The target is an endonuclease from Bacteroidota.

Target sequence: MKKTYSFWVYITTNPERSTLYIGMTNNLIRRLVEHYMQRGTSEHFTGRYYCYSLVWYEWHQYVFNAIAREKELKRLLRKEKEELIAKFNPEWKFLNAEICGCWPPSPELLKELGKDDKKG

Starting binder sequence: QSLLAEIEQFQQRMIRRMAPEIEELRARFRAAGRSGAAGREEERAEIQRIQRRSPRGQAREIREALRRSRQ

Backbone model:
Amino acid sequence: MKKTYSFWVYITTNPERSTLYIGMTNNLIRRLVEHYMQRGTSEHFTGRYYCYSLVWYEWHQYVFNAIAREKELKRLLRKEKEELIAKFNPEWKFLNAEICGCWPPSPELLKELGKDDKKG
Amino acid sequence: QSLLAEIEQFQQRMIRRMAPEIEELRARFRAAGRSGAAGREEERAEIQRIQRRSPRGQAREIREALRRSRQ
Repeated sequence: MKKTYSFWVYITTNPERSTLYIGMTNNLIRRLVEHYMQRGTSEHFTGRYYCYSLVWYEWHQYVFNAIAREKELKRLLRKEKEELIAKFNPEWKFLNAEICGCWPPSPELLKELGKDDKKG
Repeated sequence: QSLLAEIEQFQQRMIRRMAPEIEELRARFRAAGRSGAAGREEERAEIQRIQRRSPRGQAREIREALRRSRQ
């Protein structure tokens, strides 16, 4: 069976929905868990601003299309990003559980991707 | 097989299931003569609707895999 490549352009936010992060990845579930594990750390924007709550995503089969779309979205004004999200997700629901099966990530999933806590 | 590998495999299977549906949709947009910026945006919106419908099935399968890993 021929492998189908996948690329995701996505928007996450903090619990207060005041900060937006635009990213692109080939594994949305892994990336969301990484953002969650990085919460409260200063090394990454999404960690510093707690942007692990998914509010918008878009699938692309080809990497160049995903890259172009990510750049396009990053150029949008805040209000334009809000309009895009509102059309897709009018309630601004956090979509993490729908995508990942559960949210926050289970202890098993956290163990697989790394550790925010000191348990190993 | 690790839990992460199971989840990645489920995600890949879901994507493979979506790809034919998405290709059919793209063919419909081409046949209708929809092009330009407005046509591309309409196509993206329809693809997103397919993707949103699929997460319920994905979430169920992922939840089941997580449940098995606890045993």

All structures here are computed, and every statement about binding is a prediction drawn from a modelled interface, not a measurement.

## Round 1: R44K and I62E

Both substitutions fall in the binder's second helix. Arg44 lies against target Glu58 and the like-charged Arg69, while Ile62 rests on target Cys100 and Gly101. Predicted affinity is far lower, and the parent sequence stands. The variant finds no reliable binding position, so its contacts cannot be read. A carboxylate may suit the uncharged surface under Ile62 poorly, but either substitution could be responsible.

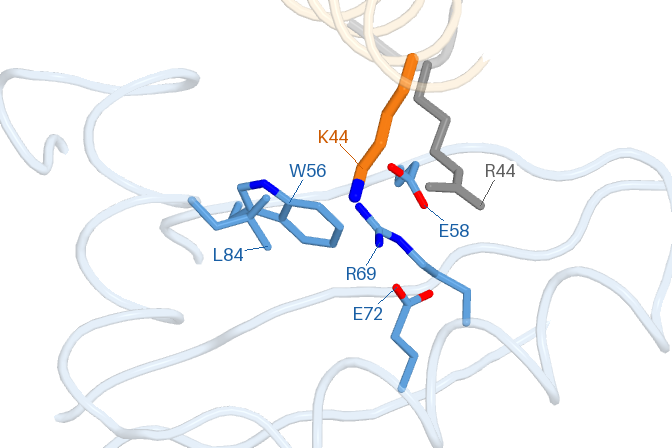
R44K, overlaid on the parent's pose near target Glu58 and Arg69, with the old side chain gray, the new one orange and target residues blue. Here and below, any dashes link polar atoms that lie close in one sampled model; the text goes by what most predictions agree on, which may be fewer bonds.

## Round 2: E23D and P55F

Glu23, in the first helix, only grazes target Gln61; Pro55, in the second, touches target Glu98 and Ile99. The modelled interface improves greatly, and this variant becomes the parent sequence. Asp23 remains peripheral, whereas Phe55 packs against target Trp8, Tyr57 and Ile99. Covering this hydrophobic patch, and removing a proline from a helix, probably explains the gain, although neither substitution is tested alone. Binder Glu41 also switches its salt bridge from target Arg69 to Lys87, and binder Arg56 pairs with target Glu98.

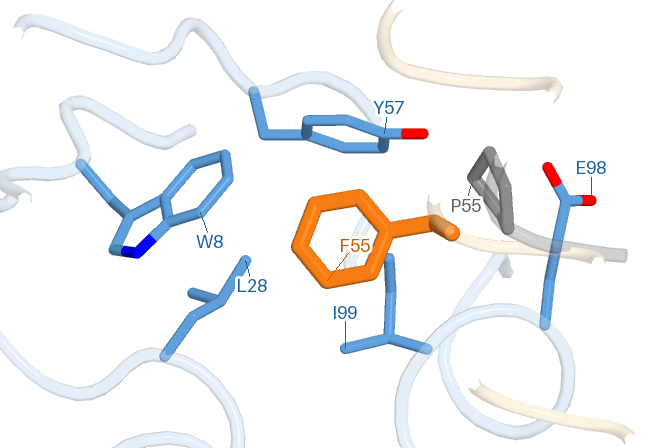
P55F beside target Trp8, Tyr57 and Ile99.

## Round 3: M18V and R52K

Met18, in the first helix, leans on target Trp59. Arg52, in the second, packs against target Phe88 and Leu95, hydrogen-bonds to the Phe88 backbone and forms a salt bridge with Glu98. The variant ranks worse and is dropped. Val18 has no lasting contact, and Lys52 keeps only the interactions with Phe88. Both replacements are shorter, so lost reach may matter even though the positive charge is conserved.

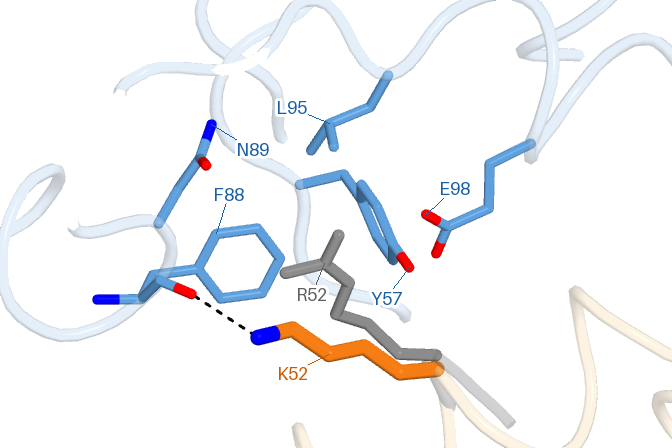
R52K near target Phe88, Leu95 and Glu98.

## Round 4: R16K and Q51R

Binder Arg16 touches target Met1. Binder Gln51 lies along a target strand, packing on Tyr57 and Glu58 and hydrogen-bonding to the backbone of Tyr57 and Trp59. The pair is predicted to be severely damaging and is discarded. Lys16 bonds to the backbone of target Lys2, but Arg51 merely rests on Trp59, which loses binder Met18 and Ala19. Glutamine's amide can both donate and accept hydrogen bonds, a likely match to the strand that arginine cannot reproduce.

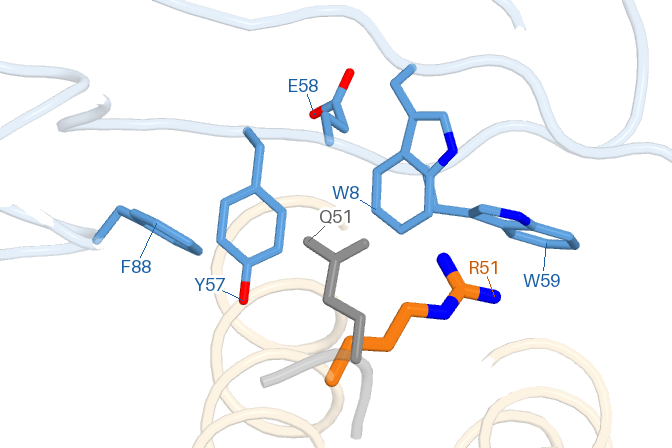
Q51R alongside target Tyr57, Glu58 and Trp59.

## Round 5: Q11R and R44H

Binder Gln11 skims target Asn27 and Ile29, and binder Arg44 sits near the positive charge of target Arg69. This variant is inferior by the score, so the parent sequence is kept. Arg11 packs more fully on the same two residues, and His44 meets target Glu58 without the charge repulsion. These seemingly helpful contacts do not explain the decline.

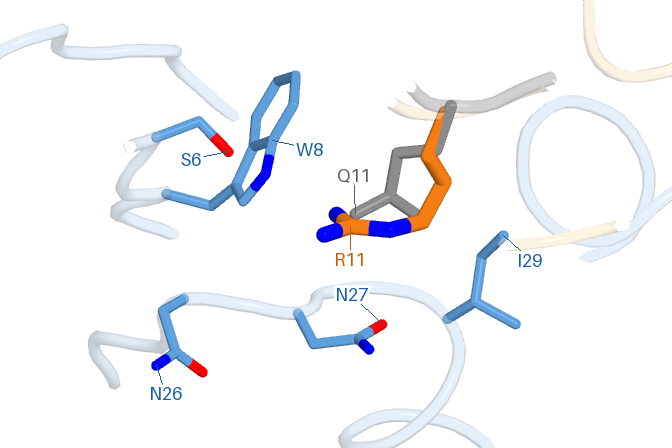
Q11R next to target Asn27 and Ile29.

## Round 6: R52F and F55W

Binder Arg52 links target Phe88, Leu95 and Glu98, while binder Phe55 covers target Trp8, Tyr57 and Ile99. The substitutions are predicted to be tolerated, with no clear gain, and are not adopted. Trp55 extends its coverage to target Leu28 and Ile29. Phe52 only packs on Glu98, which loses its salt bridges to binder positions 52 and 56. The added hydrophobic burial may offset the missing polar bonds.

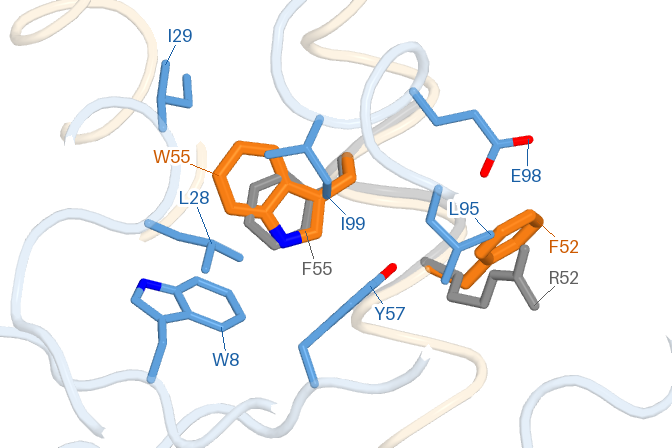
R52F and F55W among target Trp8, Leu28, Ile29, Tyr57 and Glu98.

## Round 7: Q51F and F55Q

Here the binder's amide and aromatic ring trade places: Gln51 bonds to the backbone of target Tyr57 and Trp59, and Phe55 occupies the Trp8 patch. The modelled interface deteriorates, and the exchange is rejected. Phe51 packs on target Trp8, Tyr57 and Trp59 but cannot supply the hydrogen bonds. Gln55 touches target Ile99 and bonds to the Glu98 backbone, leaving the aromatic residues behind. Each chemistry seems better suited to its former site.

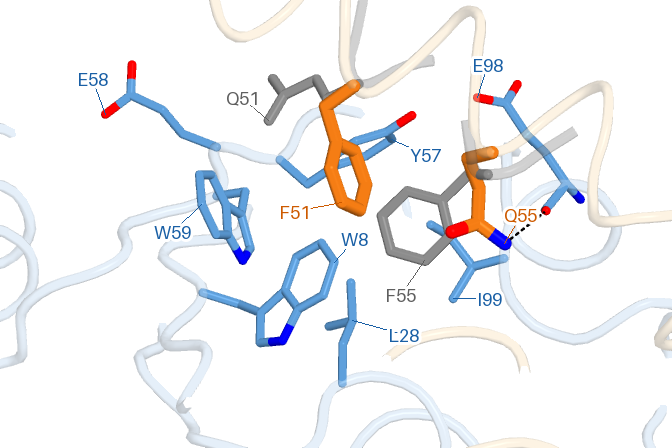
Q51F and F55Q facing target Trp8, Tyr57, Trp59 and Ile99.

## Round 8: E8D and Q48H

Glu8, in the first helix, has no stable target partner, and Gln48, in the second, touches target Phe88. Predicted affinity is higher, and both substitutions enter the parent sequence. Asp8 still makes no steady contact. His48 packs on target Trp56, Glu58 and Phe88 and hydrogen-bonds to Glu58, which also gains a salt bridge from binder Arg44. Histidine is the likelier contributor, since its polar ring suits a site that mixes aromatic and acidic groups.

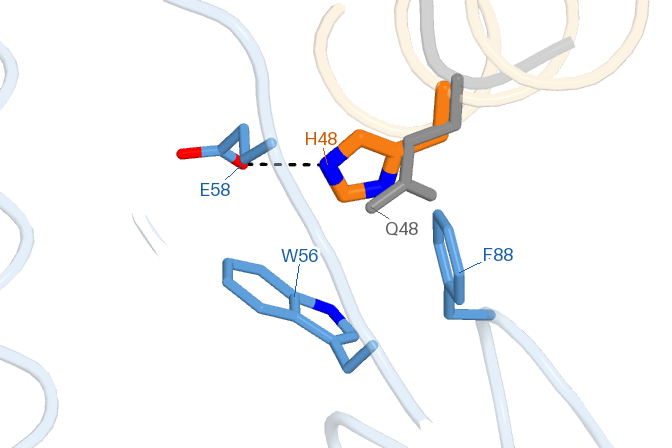
Q48H with target Trp56, Glu58 and Phe88.

## Round 9: A59R and L66P

Along the second helix, Ala59 sits against target Glu98 and Leu66 against target Cys102. The variant ranks worse, leaving the parent sequence in place. Arg59 only brushes target Ala97, Glu98 and Gly101, while binder Arg56 loses its salt bridge to Glu98. Pro66 makes no steady contact. Proline may distort the helix, and arginine may be too bulky where alanine fits closely.

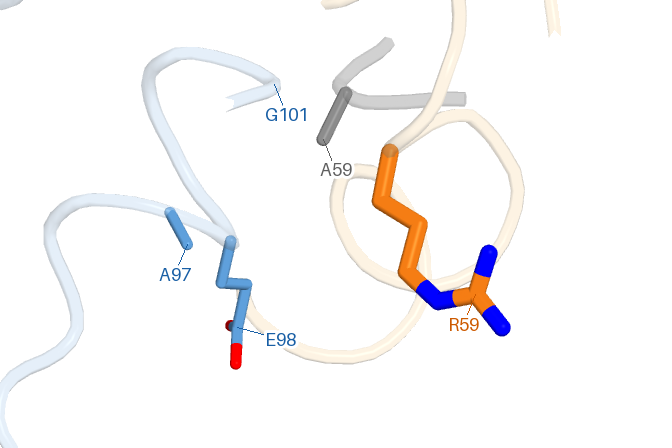
A59R near target Ala97, Glu98 and Gly101.

## Round 10: E41Q and I62V

Binder Glu41 pairs with target Lys87, and binder Ile62 covers target Cys100 and Gly101. These conservative substitutions are predicted to be damaging and are set aside. Neutral Gln41 scarcely reaches Lys87, while Val62 keeps both contacts with one carbon fewer. The cost could come from the lost charge, thinner packing or both.

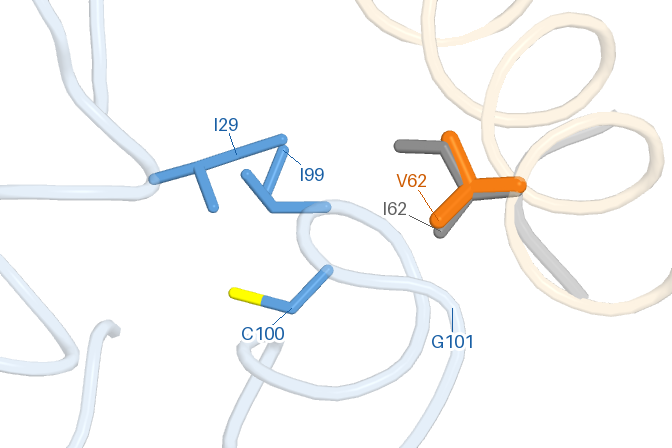
I62V against target Cys100 and Gly101.

## Round 11: S35T and E41D

Ser35, in the binder's loop, has no regular target contact; binder Glu41 forms the salt bridge with target Lys87. The ranking is essentially unchanged, and so is the parent sequence. Neither Thr35 nor the shorter Asp41 engages the target. The bridge therefore appears dispensable, suggesting that the previous decline arose from Val62 or from removing the negative charge altogether.

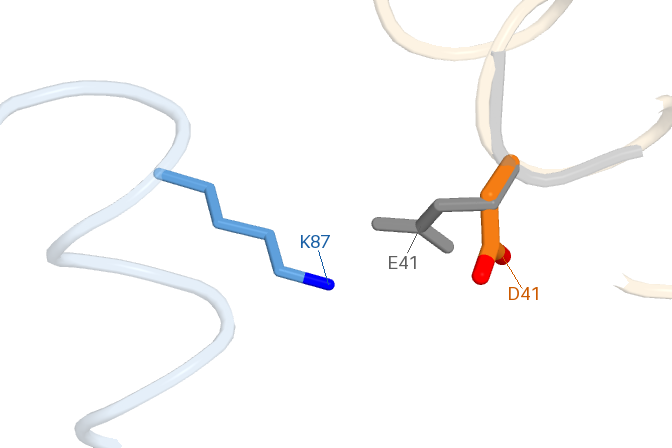
E41D and target Lys87.

## Round 12: E41D and L66I

The substitution at Glu41, the partner of target Lys87, now accompanies one at binder Leu66, which touches target Cys102. Predicted affinity holds about level, and the parent sequence is retained. Asp41 makes only glancing contact with Lys87, and Ile66 packs on target Ser106 instead of Cys102. This edge of the interface seems to accept either aliphatic shape.

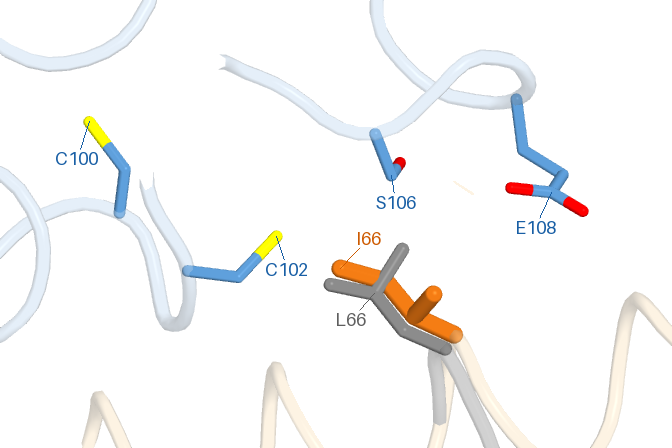
L66I near target Cys102 and Ser106.

## Round 13: Q12E and M18W

In the first helix, Gln12 packs on target Lys3 and hydrogen-bonds to the Thr4 backbone, while Met18 touches target Trp59. The modelled interface deteriorates sharply, and neither substitution is kept. Glu12 loses both contacts despite the nearby lysine, perhaps because a carboxylate cannot donate a hydrogen bond. Trp18 reaches target Trp8 as well as Trp59, though its bulk could also carry a cost.

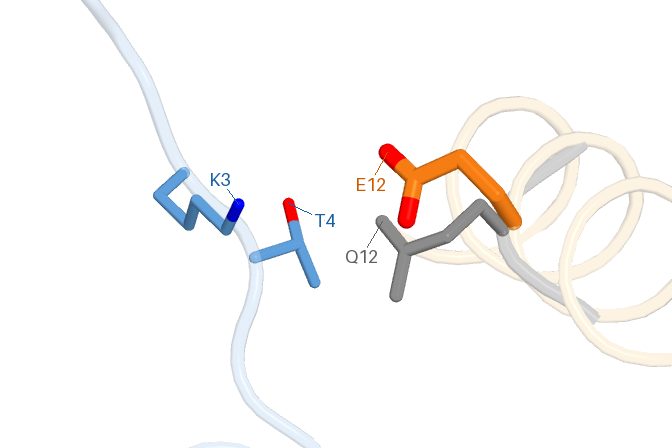
Q12E beside target Lys3 and Thr4.

## Round 14: R44M and F55K

Binder Arg44 forms a salt bridge with target Glu58 while lying against Arg69, and binder Phe55 packs on target Trp8, Tyr57 and Ile99. The variant is about equal by the score and is not carried forward. Met44 packs on Glu58, giving up attraction and repulsion together. Lys55 preserves phenylalanine's contacts, presumably through its long hydrocarbon stem, so an aromatic ring seems optional here.

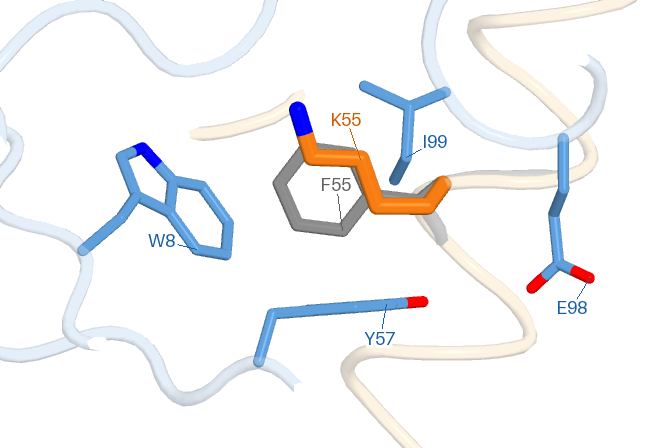
F55K across target Trp8, Tyr57 and Ile99.

## Round 15: F55L and R63Q

Binder Phe55 again starts on the target's Trp8 patch, and binder Arg63 rests on target Gly101. Both substitutions together are predicted to be tolerated, without displacing the parent sequence. Leu55 maintains the packing on target Trp8, Tyr57 and Ile99, supporting the idea that nonpolar coverage is what counts. Gln63 retains little contact with Gly101, apparently at small cost.

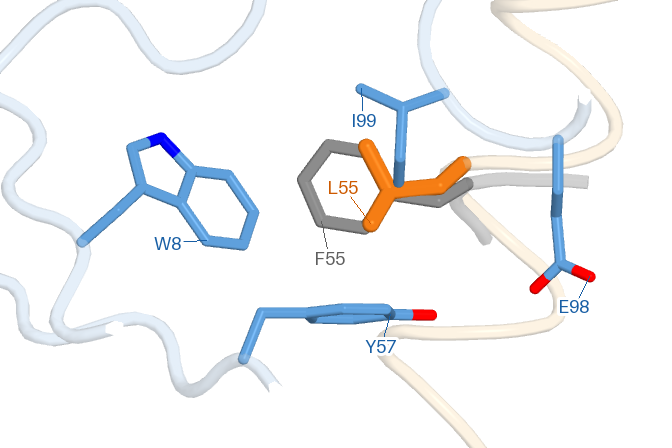
F55L at target Trp8, Tyr57 and Ile99.

## Round 16: R16Q and R52L

Binder Arg16 contacts target Met1. Binder Arg52 packs on target Tyr57, Phe88 and Leu95, with polar bonds to the Phe88 backbone and Glu98. Predicted affinity is lower, and the variant is dropped. Gln16 bonds to the backbone of target Lys2, but Leu52 only grazes Tyr57, and Glu98 also loses binder Arg56 and Ala59. Losing this network is the probable cause, with no larger residue at position 55 to compensate as Trp55 may have in round 6.

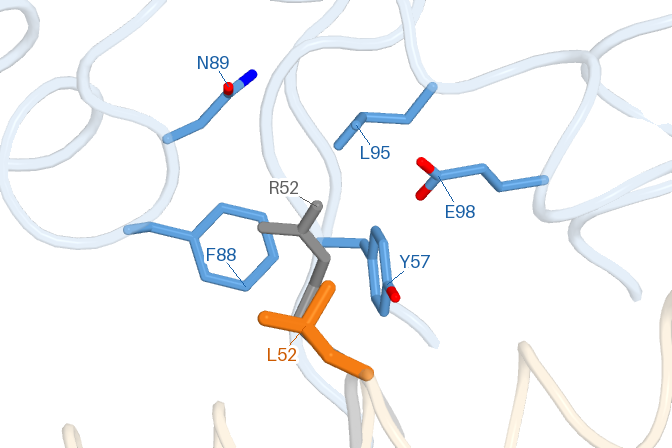
R52L near target Tyr57, Phe88 and Glu98.

## What the predictions favor

The best design carries E23D and P55F from round 2, with E8D and Q48H from round 8, and its predicted affinity is far higher than that of the starting binder.

Final binder sequence: QSLLAEIDQFQQRMIRRMAPEIDELRARFRAAGRSGAAGREEERAEIHRIQRRSFRGQAREIREALRRSRQ

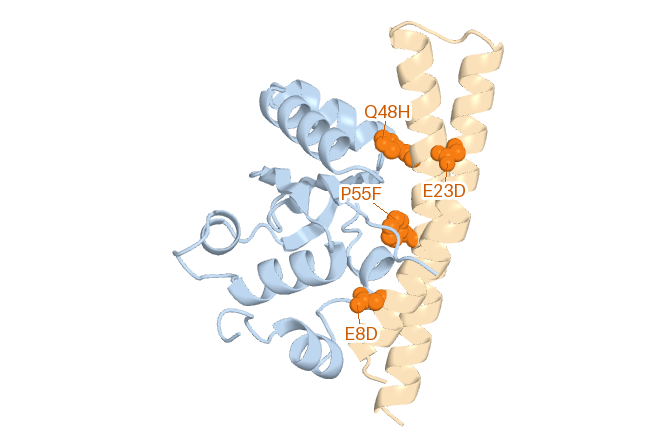
The final complex, with the target pale blue, the binder pale orange and side chains that differ from the start as orange spheres.

Because the substitutions come in pairs, preferences at single positions remain inferences. The predictions favor a second helix whose position 55 covers target Trp8, Tyr57 and Ile99. Phenylalanine serves, and tryptophan, leucine and lysine appear acceptable in the combinations tried. Nearby, they favor binder His48 for target Trp56, Glu58 and Phe88, binder Gln51 for the backbone at target Trp59, and binder Arg52 to span target Phe88 and Glu98. Further along, isoleucine is preferred at binder position 62, and either leucine or isoleucine suits position 66.

On the first helix, the predictions favor keeping Gln12 for the backbone of target Thr4, and Met18 among the nonpolar residues around target Trp59. Binder positions 35, 41, 44 and 63 each tolerate at least one alternative.

The changes to avoid, each seen in a variant with lower predicted affinity, are proline within the second helix, glutamate at binder position 12 or 62, arginine or phenylalanine at 51, lysine or leucine at 52, and glutamine at 55. Overall, the models favor a well-covered hydrophobic patch bordered by side chains that hydrogen-bond to the target's backbone.